# Reading the interface of a minibinder for ribosomal protein uL13

The starting design is a 92-residue minibinder modelled against large ribosomal subunit protein uL13.

Target: MNKTSVPSIDSIDRQWYLVDAENQTLGRLATEVASVLRGKNKASFTPHLDTGDFVIVVNADKIRVSGKKPQQKLYRRHSGRPGGMKVETFEHLQERLPERIVEKAIKGMLPHNALGRQLFRKLKVYKGTEHPHAAQQPKTLQLDPAASAQ

Starting design: PSEGENVNIKVYVYDFEFDGEEYIMVIVIVYNPDNPEEEPQVYALTFKKDDPDREKKLEEFFEKMKEEGVSKIDVKVIREIVYELVEEILNQ

Folding the sequences together gives this model.
Amino acid sequence: MNKTSVPSIDSIDRQWYLVDAENQTLGRLATEVASVLRGKNKASFTPHLDTGDFVIVVNADKIRVSGKKPQQKLYRRHSGRPGGMKVETFEHLQERLPERIVEKAIKGMLPHNALGRQLFRKLKVYKGTEHPHAAQQPKTLQLDPAASAQ
Amino acid sequence: PSEGENVNIKVYVYDFEFDGEEYIMVIVIVYNPDNPEEEPQVYALTFKKDDPDREKKLEEFFEKMKEEGVSKIDVKVIREIVYELVEEILNQ
């Protein structure tokens, strides 16, 4: 009988975490959240099973996109239409589609297969501070660069 | 004044550090100039700076854009820009 390192999927204890995106950078947040969704820091982790936890992200509209040396480039194509489409700043797009940007950044760090799609379903992203998951008693996860110190 | 300039594609590339490792994040935003009311398509990919599979992950990323309906011409432009910006970061 084998019961030590690969539990059945139905017996996995899953925690709900709450992450506040305000004043966090997109890359760091996406990396940490993807790790939690995968369950990589849990004793039950295996690379082919969904052993991870649920993550709620709030204040998605307040995420920052900045790093050490950000680079950007714009491509403009003439369509022959007068006026055309106005340039939208990243900040304006973030106000309009904040959940989408956070979701895509996190999804891009998950496996591109059925497992990754399962993990992605445990991610819940919200604009603003409200979310409908109070019954799950989520535990606040602090995103701190020093938290990786041992 | 350059306000109101039309943009079909925006590419952002930046590096960051997490848990002792250095990463590069690529964000591509594709606007539909024929229907400006349509939400833009957003794509993101993150990889370690020293990832030996970096090019494979990038090519899968571009293939996903083609599968989701981004034109072959736009994907070719996106690929060129992404490699240019990633290379700039790697050579700093």

The binder's first strand pairs backbone to backbone with the target's strand at Gln71, Lys73 and Tyr75. Its second and third strands face target helices, while its second helix lies along the paired target strand.

Structures and outcomes are computed, not measured, with each effect inferred by comparing how modelled interfaces score. Every design modifies the incumbent, the best design so far.

## 1. I9A/I29M

Binder Ile9 pairs with and packs against target Tyr75, while binder Ile29 meets target Phe90 and Leu93. What follows from alanine and methionine here?

Prediction: The design scores below the incumbent and has no reliable placement. Both changes remove branched side chains that favor strands, which may weaken the sheet.

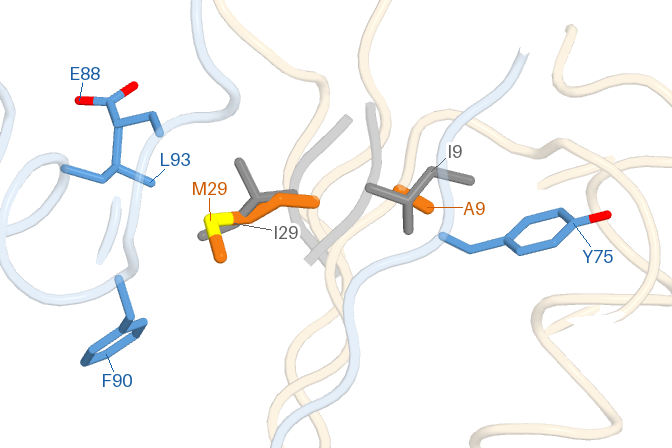
I9A/I29M near target Tyr75, Phe90 and Leu93, with old side chains gray, new ones orange and target residues blue. Here and below, any dashes link polar atoms that lie close in one sampled model; the text goes by what most predictions agree on, which may be fewer bonds.

## 2. V13A/E17Y/E22T

Binder Val13 pairs with target Gln71, Glu17's backbone hydrogen-bonds to target Arg28, and Glu22 forms a salt bridge with target Lys68. How does replacing them fare?

Prediction: A large predicted loss, with the binding mode uncertain. Removing acids beside basic target residues could contribute, as could alanine's weaker strand preference.

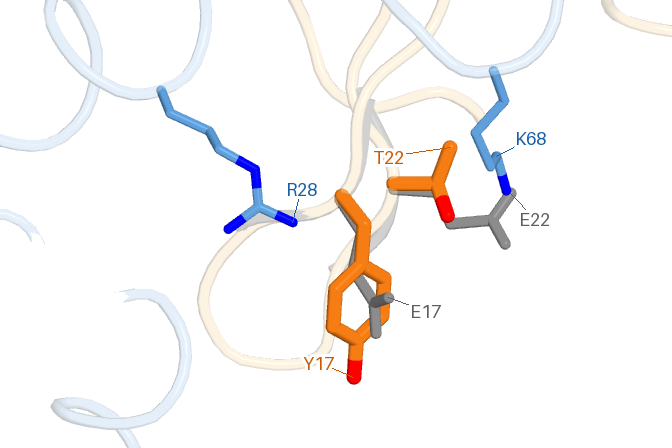
E17Y/E22T on the incumbent's pose, near target Arg28 and Lys68.

## 3. A44L/L45F/I89L

Binder Ala44 rests against target Lys104 and Ala105, its neighbor Leu45 has no consistent target partner, and Ile89 touches target Gln71. What does this hydrophobic reshuffle do?

Prediction: The design is predicted to bind more weakly and does not dock convincingly. Leu44 may crowd the target helix, though the changes cannot be separated.

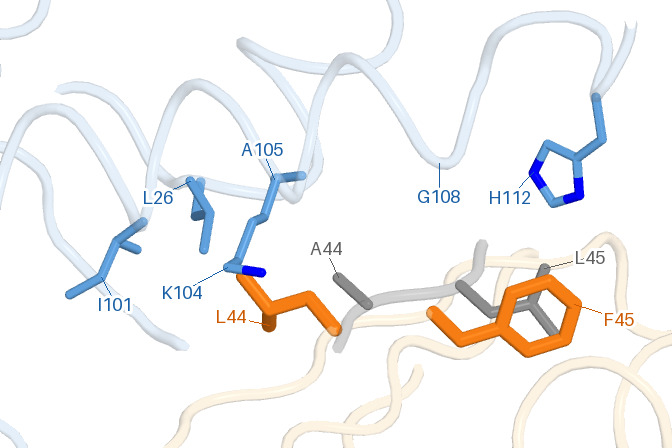
A44L/L45F near target Ile101, Lys104 and Ala105.

## 4. F18K/D74W/I81Y

Binder Phe18 lies against target Thr31 and Glu32. On the binder's second helix, Asp74 pairs with target Arg77 and Ile81 touches target Lys73. How do the substitutes compare?

Prediction: They score far below the incumbent, without a dependable pose. Giving up an aromatic contact and a salt bridge together is a plausible cause.

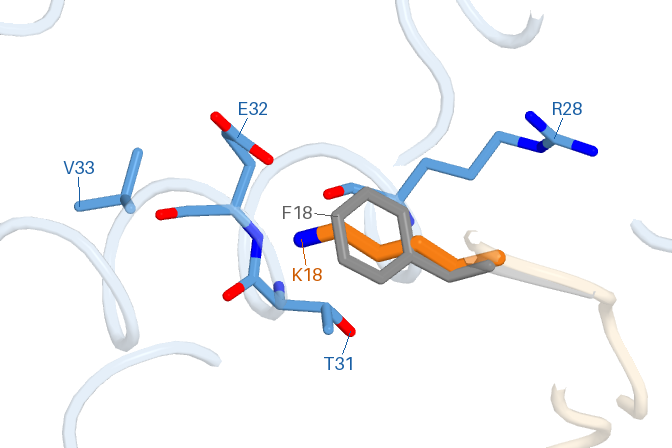
F18K on the incumbent's pose, near target Arg28, Thr31 and Glu32.

## 5. E5D/Y14H/I81Y

Binder Glu5 forms a salt bridge with target Arg76. Binder Tyr14 hydrogen-bonds to target Gly27's backbone and contacts Val65, Ser66 and Pro70. What happens when both change along with Ile81?

Prediction: The design is far inferior by the score, and its placement is unresolved. Histidine may be too polar beside valine and proline, but I81Y, shared with design 4, is also suspect.

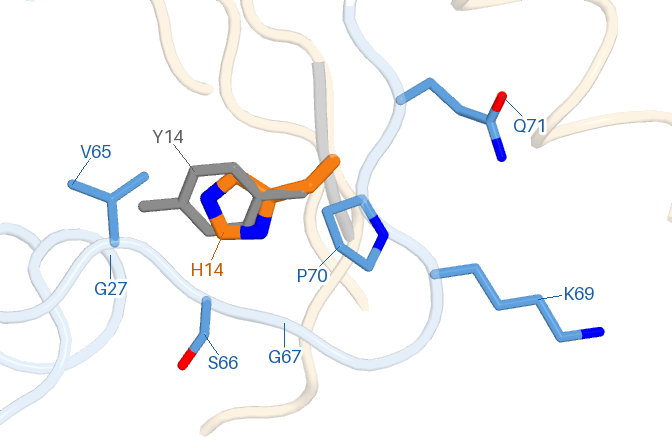
Y14H on the incumbent's pose, near target Val65, Ser66 and Pro70.

## 6. A44Q

Binder Ala44 presents a methyl group to target Lys104 and Ala105. What does glutamine do there?

Prediction: This change alone brings a large predicted loss and leaves no trustworthy pose. The space against the target helix probably suits a small side chain.

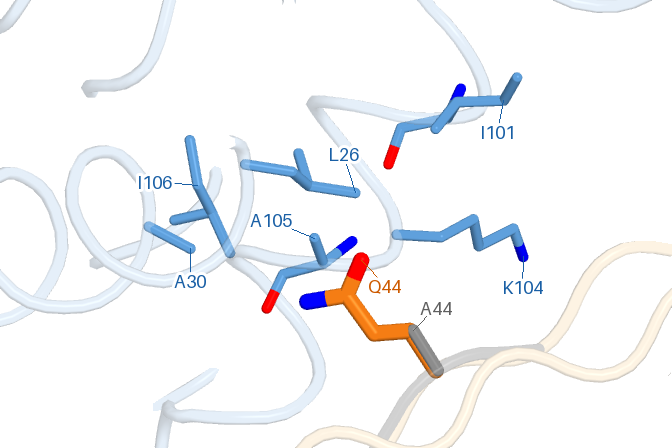
A44Q on the incumbent's pose, near target Ile101, Lys104 and Ala105.

## 7. E5Q/E39S/E88I

Binder Glu5 and Glu39 form salt bridges with target Arg76 and Arg100, respectively, while binder Glu88 grazes target Gln71. What is the effect of neutral replacements?

Prediction: Binding is predicted to be much weaker, with no clear docking position. Less negative charge probably suits this arginine-rich surface poorly.

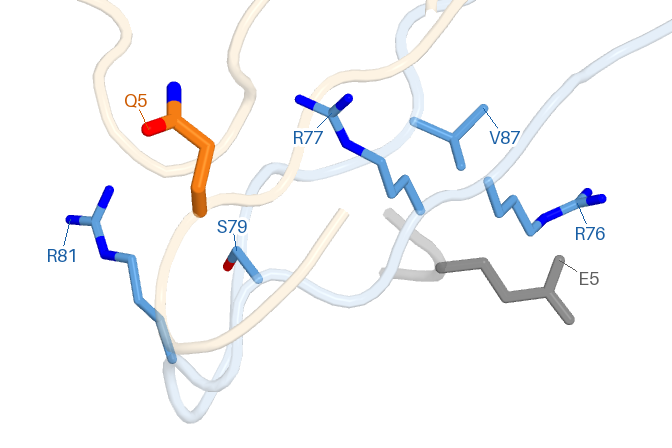
E5Q on the incumbent's pose, near target Arg76 and Arg77.

## 8. G4Y/Q92E

Binder Gly4, in a loop, has no lasting target contact. The binder's terminal Gln92 touches and hydrogen-bonds to target Lys69. How do tyrosine and glutamate fare?

Prediction: The design scores far below the incumbent and cannot be placed reliably. The contacts offer no clear explanation, since glutamate could complement lysine.

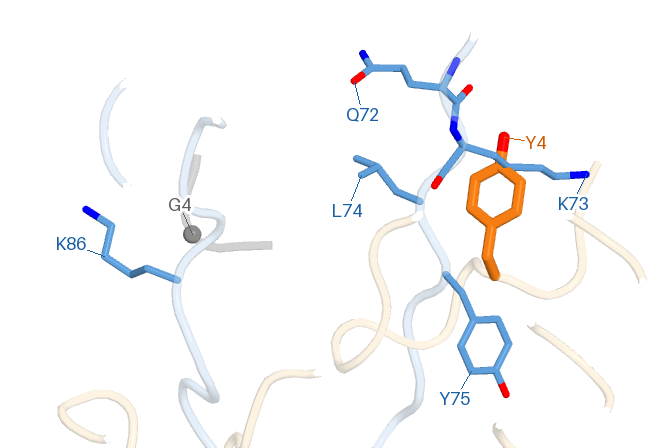
G4Y on the incumbent's pose, with target Leu74, Tyr75 and Lys86.

## 9. S2G/K10L

Binder Ser2 has no regular partner. Binder Lys10, on the first strand, lies against target Leu74 and hydrogen-bonds to target Glu88's backbone. What do these changes bring?

Prediction: A predicted gain makes this the new incumbent. Leu10 packs against target Phe90, Gly2's backbone hydrogen-bonds to target Arg77, and binder Asn6 and Val7 pick up contacts. Leucine plausibly suits the hydrophobic patch better than lysine, though the loop may share the credit.

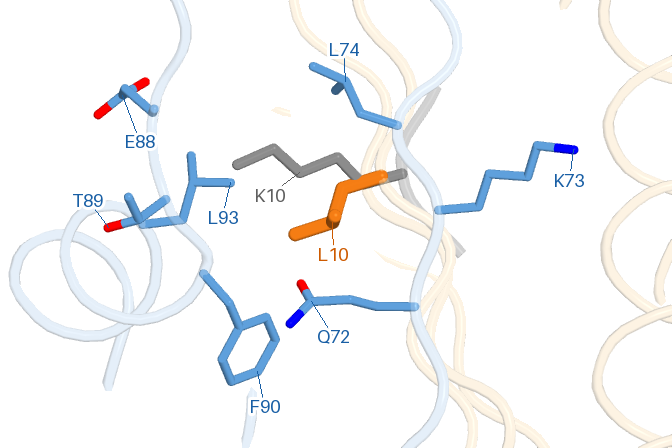
K10L near target Leu74, Glu88 and Phe90.

## 10. E3Y

Binder Glu3 now hydrogen-bonds through its backbone to target Arg77. How does tyrosine compare?

Prediction: The score is essentially unchanged, so the incumbent stays. Tyr3 keeps no persistent contact, suggesting that this loop position contributes little.

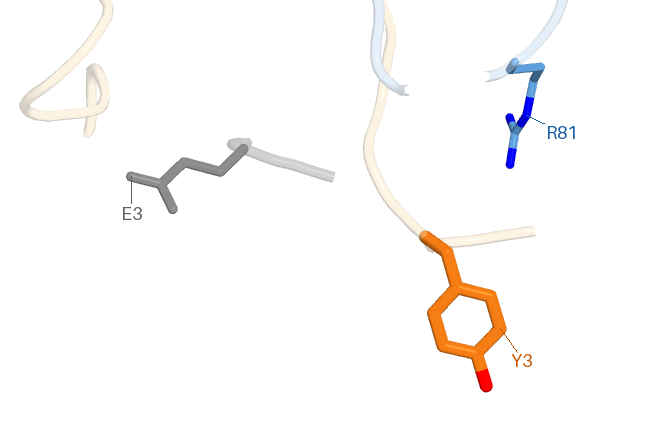
E3Y near target Arg81, with the old binder superimposed on the new pose.

## 11. F18H/I29A/A44H

Binder Phe18 covers target Arg28, Thr31 and Glu32, Ile29 meets target Phe90 and Leu93, and Ala44 touches target Lys104. What results from changing all three?

Prediction: The design is inferior by the score. His18 retains only target Thr31, Ala29 scarcely reaches target Leu93, and His44 adds target Ala105. Thinner hydrophobic packing or crowding at position 44 may be responsible.

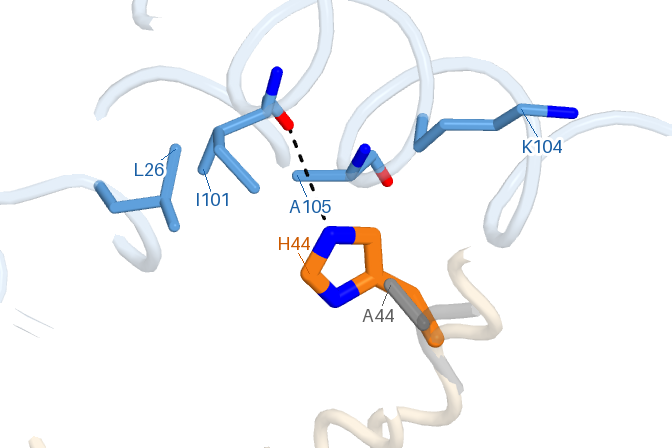
A44H near target Lys104 and Ala105.

## 12. N8D/Y14F/I89V

Binder Asn8 hydrogen-bonds to target Lys86's backbone. Tyr14 still bonds to target Gly27 beside Val65, Ser66 and Pro70, and Ile89 touches target Gln71. What do these conservative changes do?

Prediction: The design is predicted to bind more tightly and becomes the incumbent. Asp8 contacts target Leu74 and forms a salt bridge with Arg76. Phe14 nestles among target Leu26, Val65 and Pro70, and Val89 keeps target Gln71. Charge pairing and nonpolar packing may both help, even though several binder contacts with target Phe90 lapse.

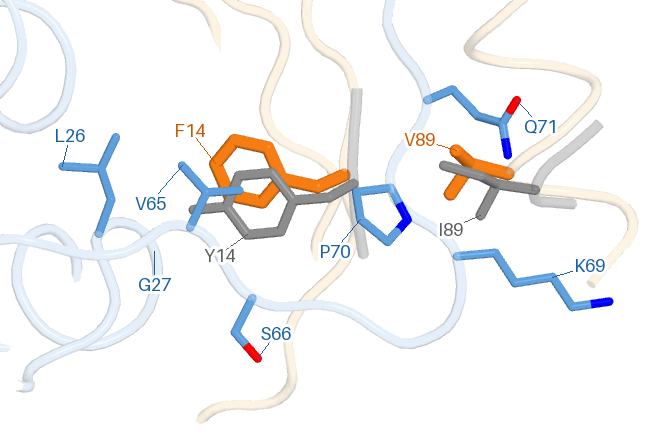
Y14F/I89V near target Leu26, Val65, Pro70 and Gln71.

## 13. N6D

Binder Asn6, in the opening loop, leans on target His78. What does aspartate do?

Prediction: The designs score about level, and the incumbent remains. Asp6 keeps the same contact and forms no salt bridge, perhaps why its charge makes little difference.

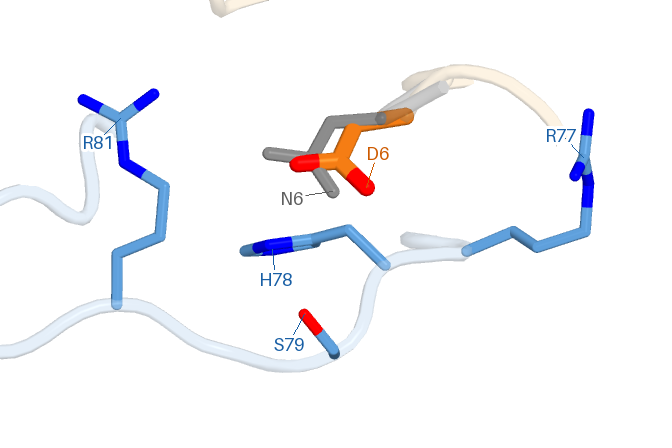
N6D near target Arg77, His78 and Ser79.

## 14. N6Q/A44M/E84L

Binder Asn6 touches target His78, Ala44 touches target Lys104, and Glu84 forms a salt bridge with target Lys73. How does this combination fare?

Prediction: The predicted loss is large. Gln6 adds a hydrogen bond to target His78's backbone and Met44 also reaches target Ile101 and Ala105, but Leu84 loses touch with the target. The missing salt bridge or bulk at position 44 may outweigh the added contacts.

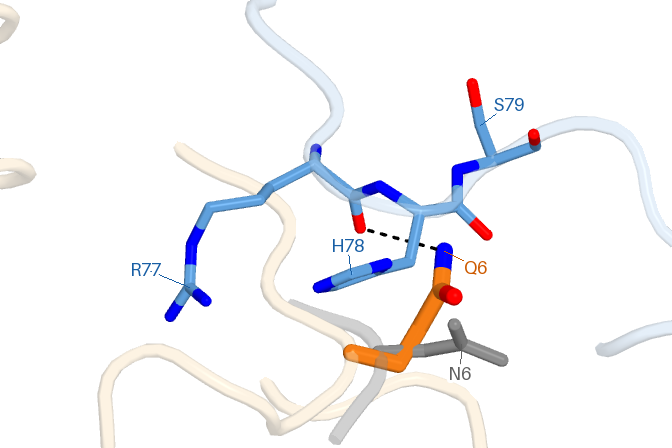
N6Q near target Arg77, His78 and Ser79.

## 15. Y12F

Binder Tyr12, in the paired strand, packs against target Gln72 and Phe90. What follows from removing its hydroxyl?

Prediction: The design scores above the incumbent and replaces it. Phe12 keeps those partners and adds target Val65 and Pro70, while binder Ile27 regains target Phe90. Without the polar hydroxyl, the ring probably settles better into this hydrophobic patch.

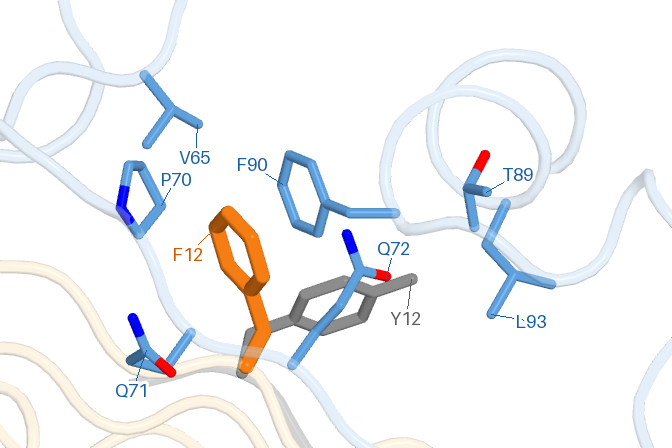
Y12F near target Val65, Pro70, Gln72 and Phe90.

## 16. N6D/L10A/F12G

Binder Asn6 touches target His78, Leu10 spans target Leu74, Phe90 and Leu93, and Phe12 meets target Val65, Pro70, Gln72 and Phe90. What do the replacements do?

Prediction: Binding is predicted to be weaker. Asp6 gains hydrogen bonds to target Ser79, but Ala10 retains only target Phe90 and Gly12 merely brushes the surface. Since N6D alone was neutral earlier, the reduced packing at positions 10 and 12 is the likely cause.

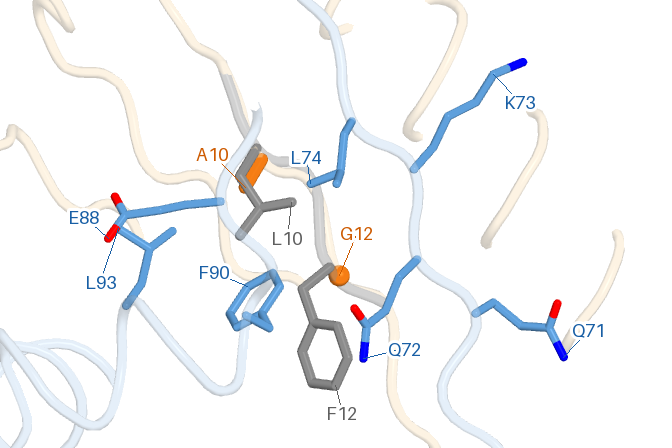
L10A/F12G near target Gln72, Leu74, Phe90 and Leu93.

## 17. F18H/I73E

Binder Phe18 lies across target Arg28, Thr31 and Glu32, while Ile73, in the second helix, makes no sustained target contact. How do histidine and glutamate compare?

Prediction: The design scores below the incumbent. His18 keeps target Thr31 and hydrogen-bonds to Glu32 but loses Arg28, and Glu73 finds no partner. The smaller ring may pack less well, or Glu73 may disturb the binder's own fold.

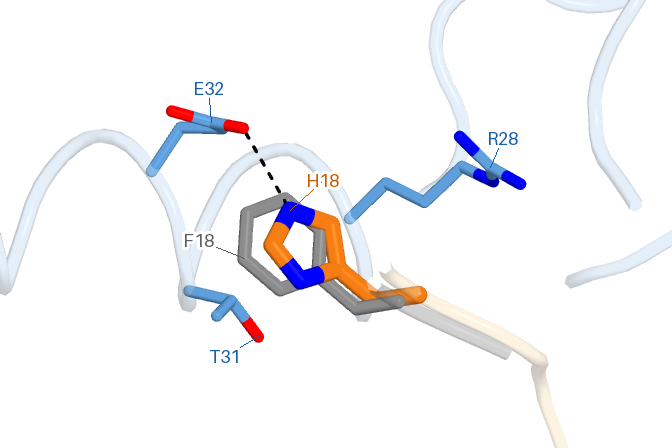
F18H near target Arg28, Thr31 and Glu32.

## The resulting design

Design 15 is the overall best, carrying S2G/N8D/K10L/Y12F/Y14F/I89V. It scores far above the start, and its interface is predicted with confidence.

Final design: PGEGENVDILVFVFDFEFDGEEYIMVIVIVYNPDNPEEEPQVYALTFKKDDPDREKKLEEFFEKMKEEGVSKIDVKVIREIVYELVEEVLNQ

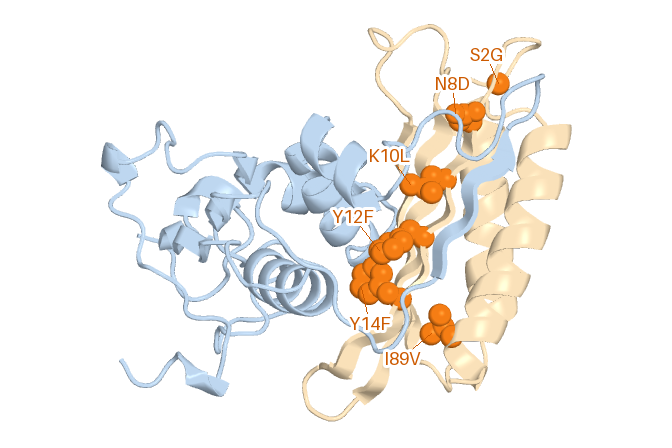
The final complex, with the target pale blue, the binder pale orange and side chains that differ from the start as orange spheres.

## What this target wants

The predictions favor a binder strand that pairs with the target's edge through Ile9, Val11 and Val13. The intervening positions suit hydrophobic side chains: Leu10 against target Leu74, Phe90 and Leu93, with Phe12 and Phe14 around target Val65 and Pro70. Only Phe12's predicted benefit is shown in isolation. Binder Phe18 and Ile29 extend the packing onto target helices.

Around this core, the models favor acids facing basic residues: binder Asp8, Glu39, Asp74 and Glu84 pair with target Arg76, Arg100, Arg77 and Lys73, respectively. Binder positions 3 and 6 tolerate the single changes tried.

The predictions argue against enlarging binder Ala44, since every design that does so scores lower, including A44Q alone. More tentatively, because those changes come in combinations, they disfavor trimming the strand's hydrophobic side chains, putting histidine at binder position 14 or 18, and removing acids that form salt bridges.